# Mutating a nanobody against a DUF3718 protein

The target is a DUF3718 domain-containing protein from Alteromonadales, possibly just one domain of it.

Target sequence: MYLEKYMKILNIALASAIIATSYNAAATTYQFIPGNDAPGTKLCVEAVSGDLRGYREKIKEYHLKDKTVANKLECNGENIANFAARYDAMNTAVYINKYRKNRVSITDLAALNAKKKDLKDTVIITIN

Starting nanobody, numbered sequentially: EVQLVESGGGLVQAGGSLRLSCVASGIEVEDFTLAWYRQPPGNERDWVATIYGDGTKYADSVKGRFTVSRDNAKNTLYLQMNSLEPEDTATYYCWDILLNIWGQGTLVTVSS

This is the structural model for those sequences.
């Protein structure tokens, strides 16, 4: 009776340890702040925020073409599609990437994602 | 480092023509999106036209009268303005939309 009880406790402890190690990761929250009022900076903010409708509305508002922005605009020194993907805005990243002359594969685009921290915190990213 | 300089403005009679120039330095004109804007006296800047790597767009008020072109060898953007009307009186600017770089402007006055 007591030996069977100790064996059940040991098995529960092993299962709990395995489950706990699988779920200890925490996500970092990003807040994006425009560093200037340039139309390119505003497009970068829409892209990295995952706001595809807002992105397309600004393309129209500024009388731009999707191909021009996808190939020429950099956000913090990297292509806008890569920047959006780095911060997990895959909906906008994939949309913009399809207009690039040298399209990046979806697998490589997704691999740009910044690694999540083990701690819940807010990291402020200024976009220039 | 990046500079845009407009020229070619002046006084012209209604129905006349002018060609404006925007000379770029620090960037190649074939690689960027430039727009023409105009600011009528006492008003806000209005969009006129945009040139891309593969095309142009025009405001409805200037379609058929104004033409944008570029000369990559001279690193220069042009605005050909025909059939000018008094309401076309404004300071004309070229603007790099993505870099937010403005020229100094060139005044066009259309007399009746």

Every structure and outcome here is a computed prediction, not a laboratory measurement.

## T33S/D54L

In the nanobody's CDR1, T33 rests against target L64, while D54 in CDR2 forms a salt bridge with target K65. Does binding get worse or better with T33S/D54L?

Prediction: Most likely neither.

S33 only grazes target L64 and T68, L54 finds no lasting partner, and binder Y52 stops leaning on target H63. The salt bridge appears dispensable here. The starting design remains the parent sequence.

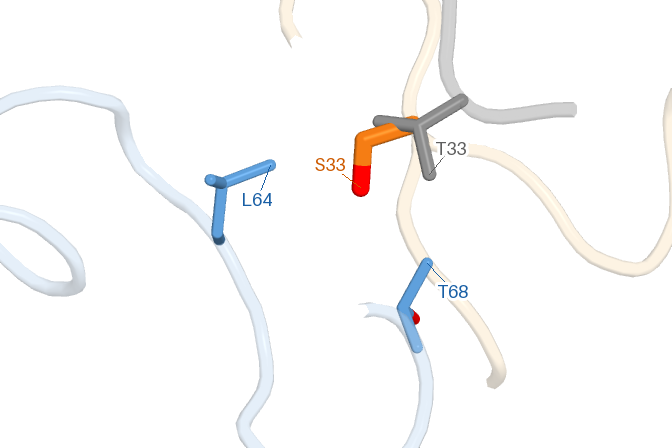
T33S near target L64 and T68, with the old side chain gray, the new one orange and target residues blue. Throughout, dashed lines are the polar contacts of just the one model drawn; the description keeps to bonds found in a majority of the models.

## I97R/L98V

In CDR3, I97 touches target P39 and L64, and L98 also meets L64. Is I97R/L98V beneficial, detrimental or neutral?

Prediction: Detrimental.

The mutant cannot be placed reliably and is dropped. A charge beside nonpolar residues, a shorter side chain at 98, or both could be responsible.

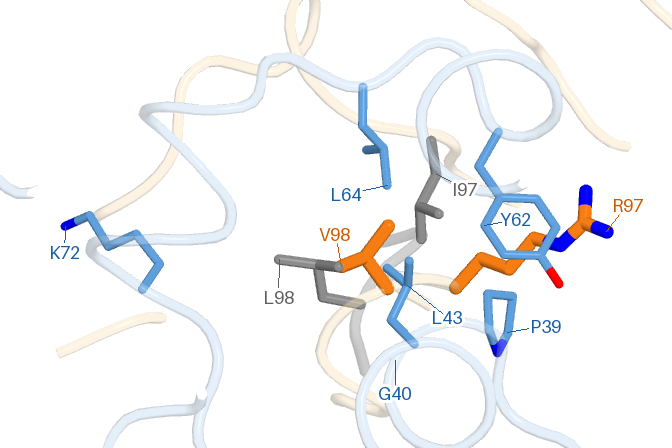
I97R/L98V with target P39, G40, L43, Y62, L64 and K72.

## F32Y/Y52K

F32 in CDR1 brushes target K72. Y52 in CDR2 lies along target H63, L64 and K65, hydrogen bonding to the H63 backbone. Is binding lost with F32Y/Y52K?

Prediction: Yes, it declines.

No dependable arrangement emerges, so the parent sequence stays. Lysine removes a ring and brings positive charge near target K65, though F32Y may also contribute.

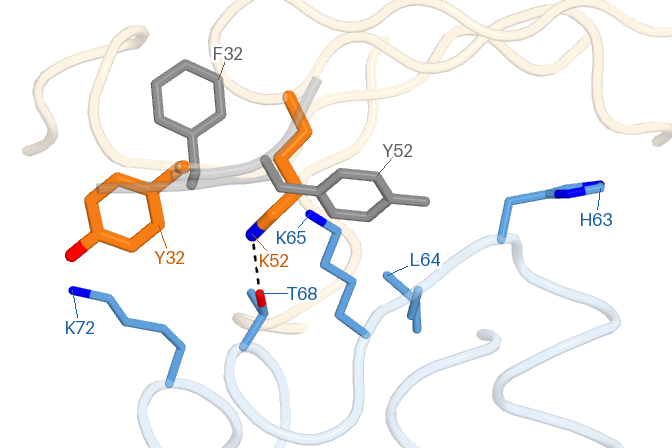
F32Y/Y52K with target H63, L64, K65, T68 and K72.

## G55S/N100I

G55 in CDR2 skims target K65, and N100 in CDR3 sits against target A38 and P39. Does G55S/N100I weaken or strengthen binding?

Prediction: It probably weakens it.

The docking is uncertain, and the pair is discarded. Losing glycine's flexibility or asparagine's polar amide might disturb a loop.

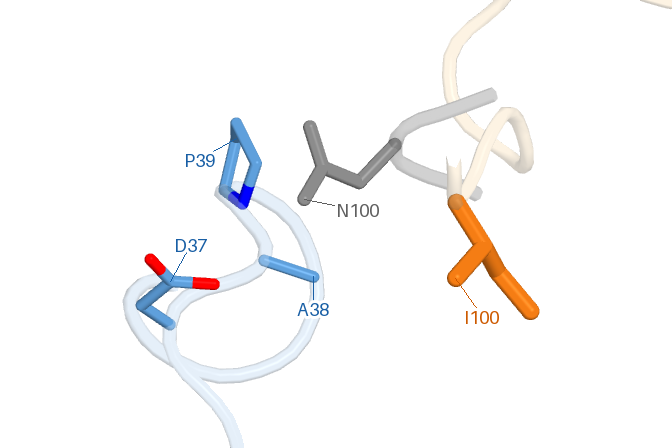
N100I overlaid on the parent's pose, near target D37, A38 and P39.

## Y52H/I97N

Binder Y52 spans target H63 through K65, and binder I97 contacts target P39 and L64. Which label fits Y52H/I97N: beneficial, detrimental or neutral?

Prediction: Beneficial, by a wide margin.

H52 keeps a ring against target H63, N97 hydrogen bonds to the backbone of target Y62, and binder L98 now reaches target T68. A short amide plausibly suits that backbone better than isoleucine, which cannot hydrogen bond through its side chain, but neither mutation is tested alone. This becomes the parent sequence.

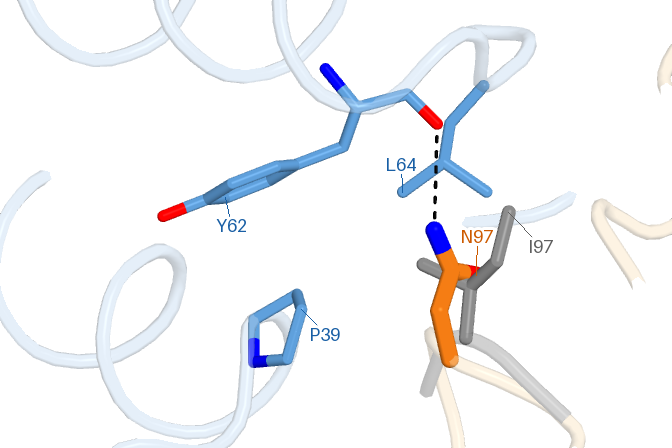
I97N with target P39, Y62 and L64.

## D31E/L98R

D31 in CDR1 now forms a salt bridge with target K65 and a backbone hydrogen bond to target T68. Binder L98 nestles among target L64, T68, V69 and L73. Does D31E/L98R cost binding?

Prediction: Yes, heavily.

The mutant has no convincing placement and is set aside. Arginine likely suits that greasy patch poorly, and glutamate's extra length may also matter.

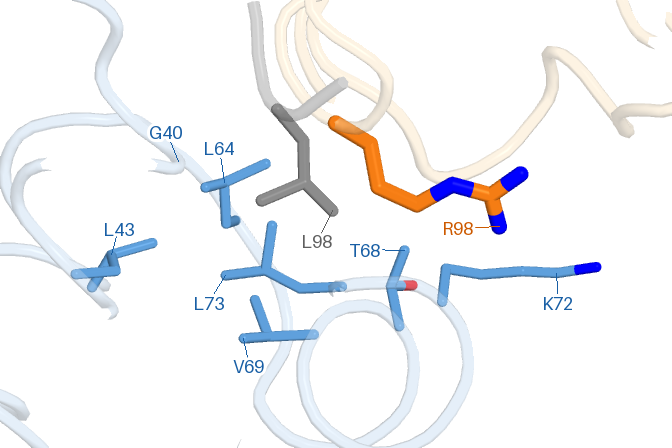
L98R overlaid on the parent's pose, among target residues including L64, T68, V69 and L73.

## K57E

K57 in CDR2 makes only glancing contact with target H63. Is binding worse or better with K57E?

Prediction: Better, most likely.

E57 remains peripheral, but binder D54 gains a hydrogen bond to target H63. The charge reversal may suit a surface bearing several lysines. K57E joins the parent sequence.

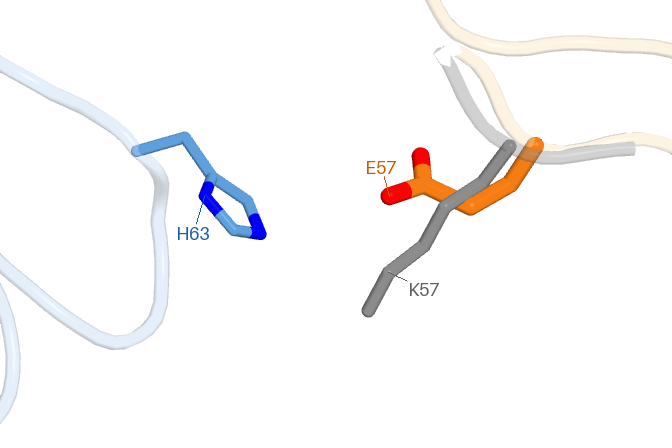
K57E beside target H63.

## L99Y

L99 in CDR3 leans on target L73. Would you call L99Y beneficial, detrimental or neutral?

Prediction: Strongly detrimental.

The binding geometry becomes uncertain, perhaps because a bulky, polar-tipped ring fits less well than leucine. L99 stays.

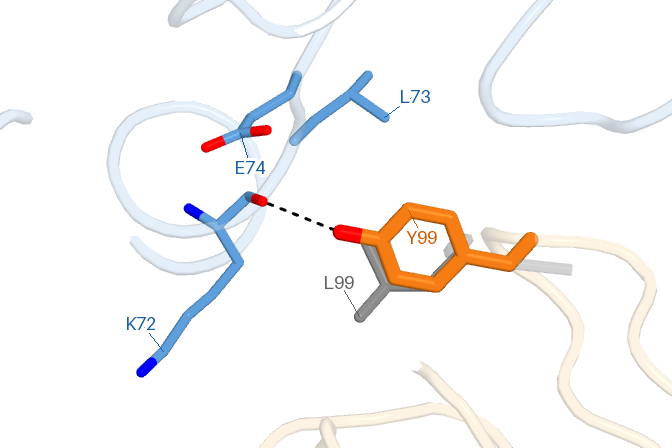
L99Y with target K72, L73 and E74.

## T33N/L99G

Binder T33 now hydrogen bonds to the backbone of target Y62 and H63, while binder L99 touches target L73. Is binding lost with T33N/L99G?

Prediction: Yes, it falls sharply.

No trustworthy complex emerges, and neither mutation is kept. Glycine removes a hydrophobic side chain, and asparagine may miss the backbone that threonine reaches.

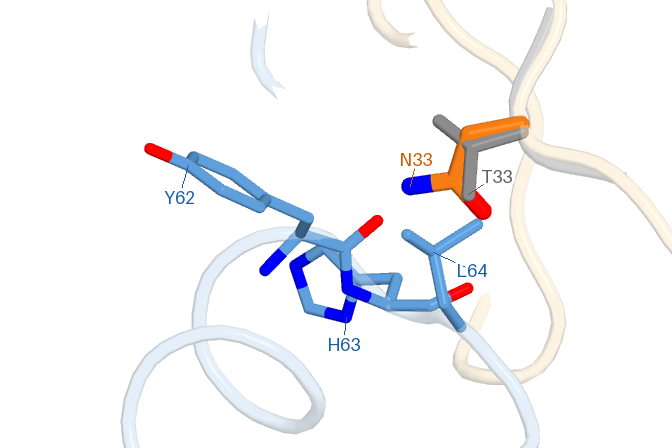
T33N overlaid on the parent's pose, near target Y62, H63 and L64.

## E30Y/T33S

E30 in CDR1 lightly touches target K65, and binder T33 bonds to the target's Y62 and H63 backbone. Does binding worsen or improve with E30Y/T33S?

Prediction: It most likely worsens greatly.

With its position unresolved, the mutant is dropped. T33S was tolerated earlier, so losing the acid near target K65 is a suspect, but T33 has since taken on hydrogen bonds and may matter more now.

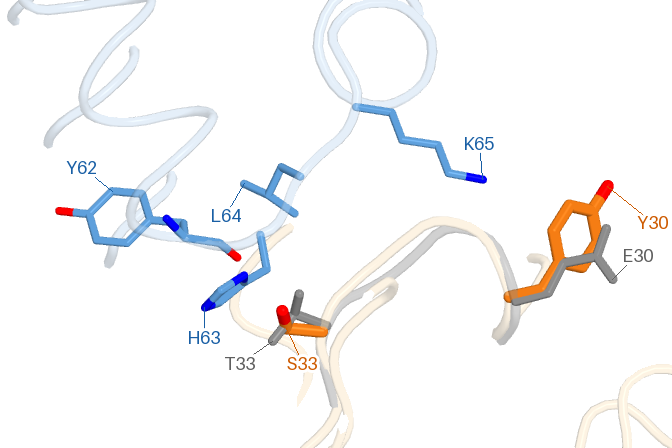
E30Y/T33S overlaid on the parent's pose, near target Y62, H63, L64 and K65.

## D31P

Binder D31 pairs with target K65 and bonds through its backbone to target T68. Choose a label for D31P: beneficial, detrimental or neutral?

Prediction: Highly detrimental.

The nanobody docks differently, with P31 making no consistent contact. Proline lacks both the charge and a backbone NH, and it constrains the loop, which probably explains the loss. D31 stays.

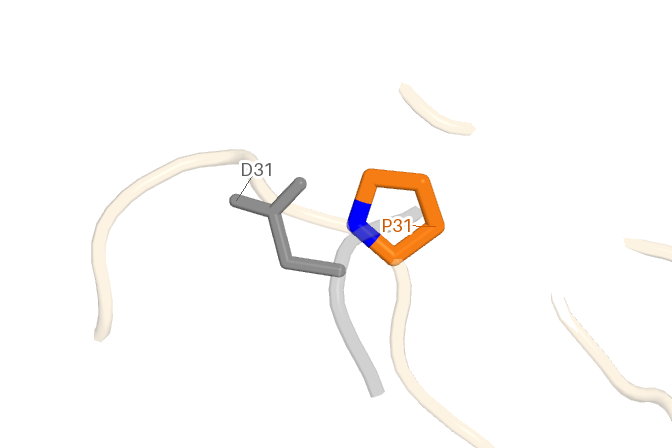
D31P with the old binder overlaid on the new pose, and no target residue close enough to draw.

## F32H/D54G

Binder F32 lies against target T68 and K72, and binder D54 hydrogen bonds to target H63. Is binding lost with F32H/D54G?

Prediction: No, it's gained.

H32 keeps the contact with target T68, G54 has no stable partner, and binder T33 loses its bond to target Y62. These contacts don't explain the gain, though a smaller ring or a more flexible CDR2 might help. Both mutations enter the parent sequence.

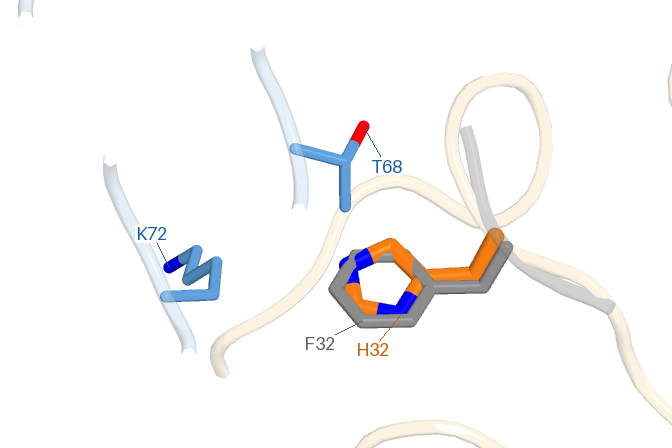
F32H with target T68 and K72.

## H52S

Binder H52 rests on target H63. Does H52S make binding worse or better?

Prediction: Much worse, most likely.

S52 still touches target H63, and binder T33 even regains its bond to the target Y62 backbone, so the contacts alone don't explain the drop. A ring may cover H63 better than a small serine can. H52 stays.

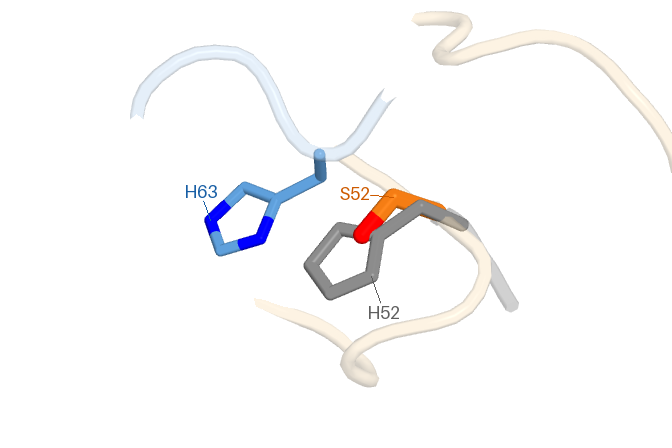
H52S beside target H63.

## D31S/L98R

Binder D31 engages target K65 and T68, while binder L98 fills the patch around target L64, T68, V69 and L73. Is D31S/L98R beneficial, detrimental or neutral?

Prediction: Severely detrimental.

The mutant lacks a credible fit and is discarded. Serine cannot form the salt bridge, and arginine again brings charge to a largely nonpolar site; either could be costly.

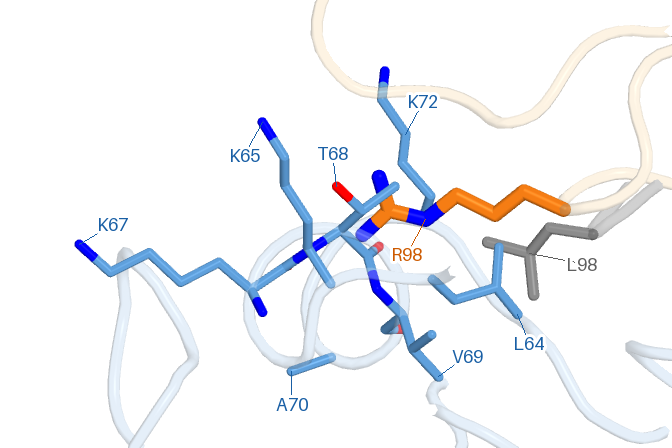
L98R overlaid on the parent's pose, near target residues including L64, T68, V69 and K72.

## T33V/W95M

Binder T33 hydrogen bonds to the backbone of target H63, and W95 in CDR3 sits on target P39. Does binding suffer with T33V/W95M?

Prediction: Yes, substantially.

The nanobody shifts, V33 meets target L64, and M95 has no persistent contact. Binder D31 and L98 lose their hold on target T68, and binder N97 its bond to target Y62. Removing a hydroxyl and a broad ring together plausibly loosens the whole interface. Neither mutation is kept.

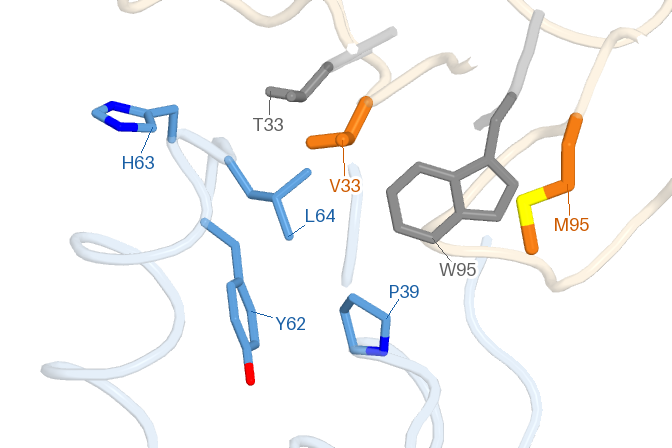
T33V/W95M with target P39, Y62, H63 and L64.

## H32S/L98M

Binder H32 touches target T68, which binder L98 also contacts along with target L64, V69 and L73. Is binding worse or better with H32S/L98M?

Prediction: Far worse, most likely.

The placement is unreliable, and the parent sequence stands. Methionine is hydrophobic but unbranched, so shape may matter at 98, although the lost ring at 32 could equally be responsible.

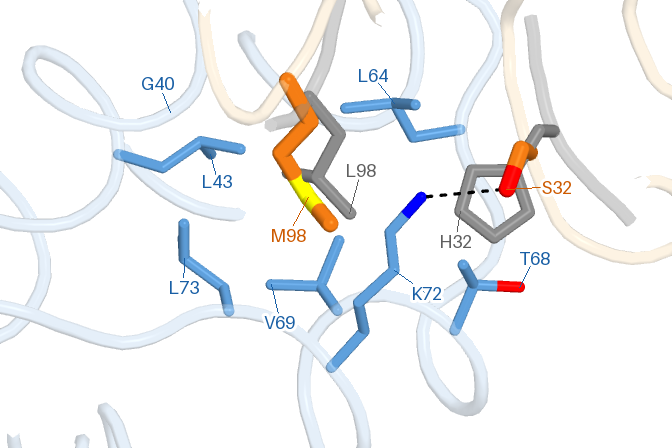
H32S/L98M among target residues including L64, T68, V69, K72 and L73.

## L98H

Binder L98 sits between target L64, T68, V69 and L73. Which describes L98H: beneficial, detrimental or neutral?

Prediction: Strongly detrimental.

This single mutation leaves no well-defined complex, suggesting that a flat, polar ring cannot replace leucine's branched hydrocarbon. L98 stays.

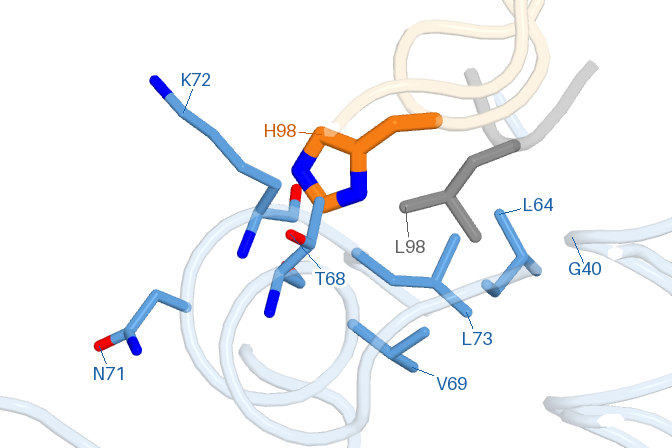
L98H overlaid on the parent's pose, among target residues including L64, T68, V69 and L73.

## The best design and what the target wants

The best design carries F32H/Y52H/D54G/K57E/I97N. It has a confidently modelled interface and is predicted to bind far better than the start.

Final sequence: EVQLVESGGGLVQAGGSLRLSCVASGIEVEDHTLAWYRQPPGNERDWVATIHGGGTEYADSVKGRFTVSRDNAKNTLYLQMNSLEPEDTATYYCWDNLLNIWGQGTLVTVSS

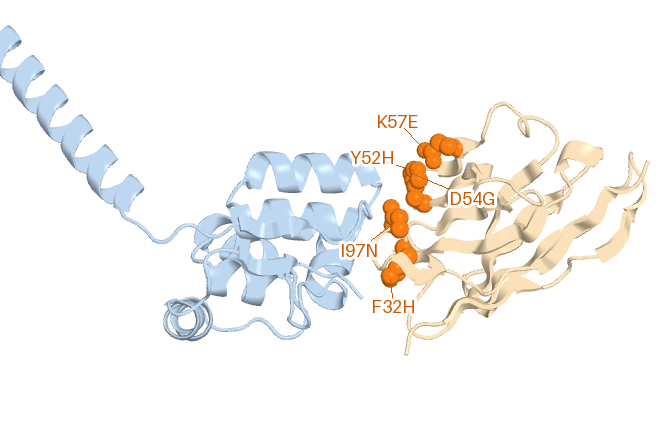
The final complex, with the target pale blue, the binder pale orange and the side chains changed from the start as orange spheres.

The predictions favor a hydrophobic CDR3 anchor: binder L98 among target L64, T68, V69 and L73, with binder L99 beside target K72. Binder W95 and N100 rest on target P39 and A38, though each is mutated only as part of a pair.

Around that anchor, they favor short polar side chains that reach the target backbone, with binder T33 bonding to target H63 and binder N97 to target Y62. Compact rings suit binder positions 32 and 52, against target T68 and H63. Acids are favored at binder 31, opposite target K65, and at 57, while position 54 does without one. Backbone hydrogen bonds from binder G26 and E30 to target K72 and K65 complete the rim.

The predictions argue against proline at binder 31, serine at 52, tyrosine at 99 and replacing leucine at 98, especially with anything polar or charged.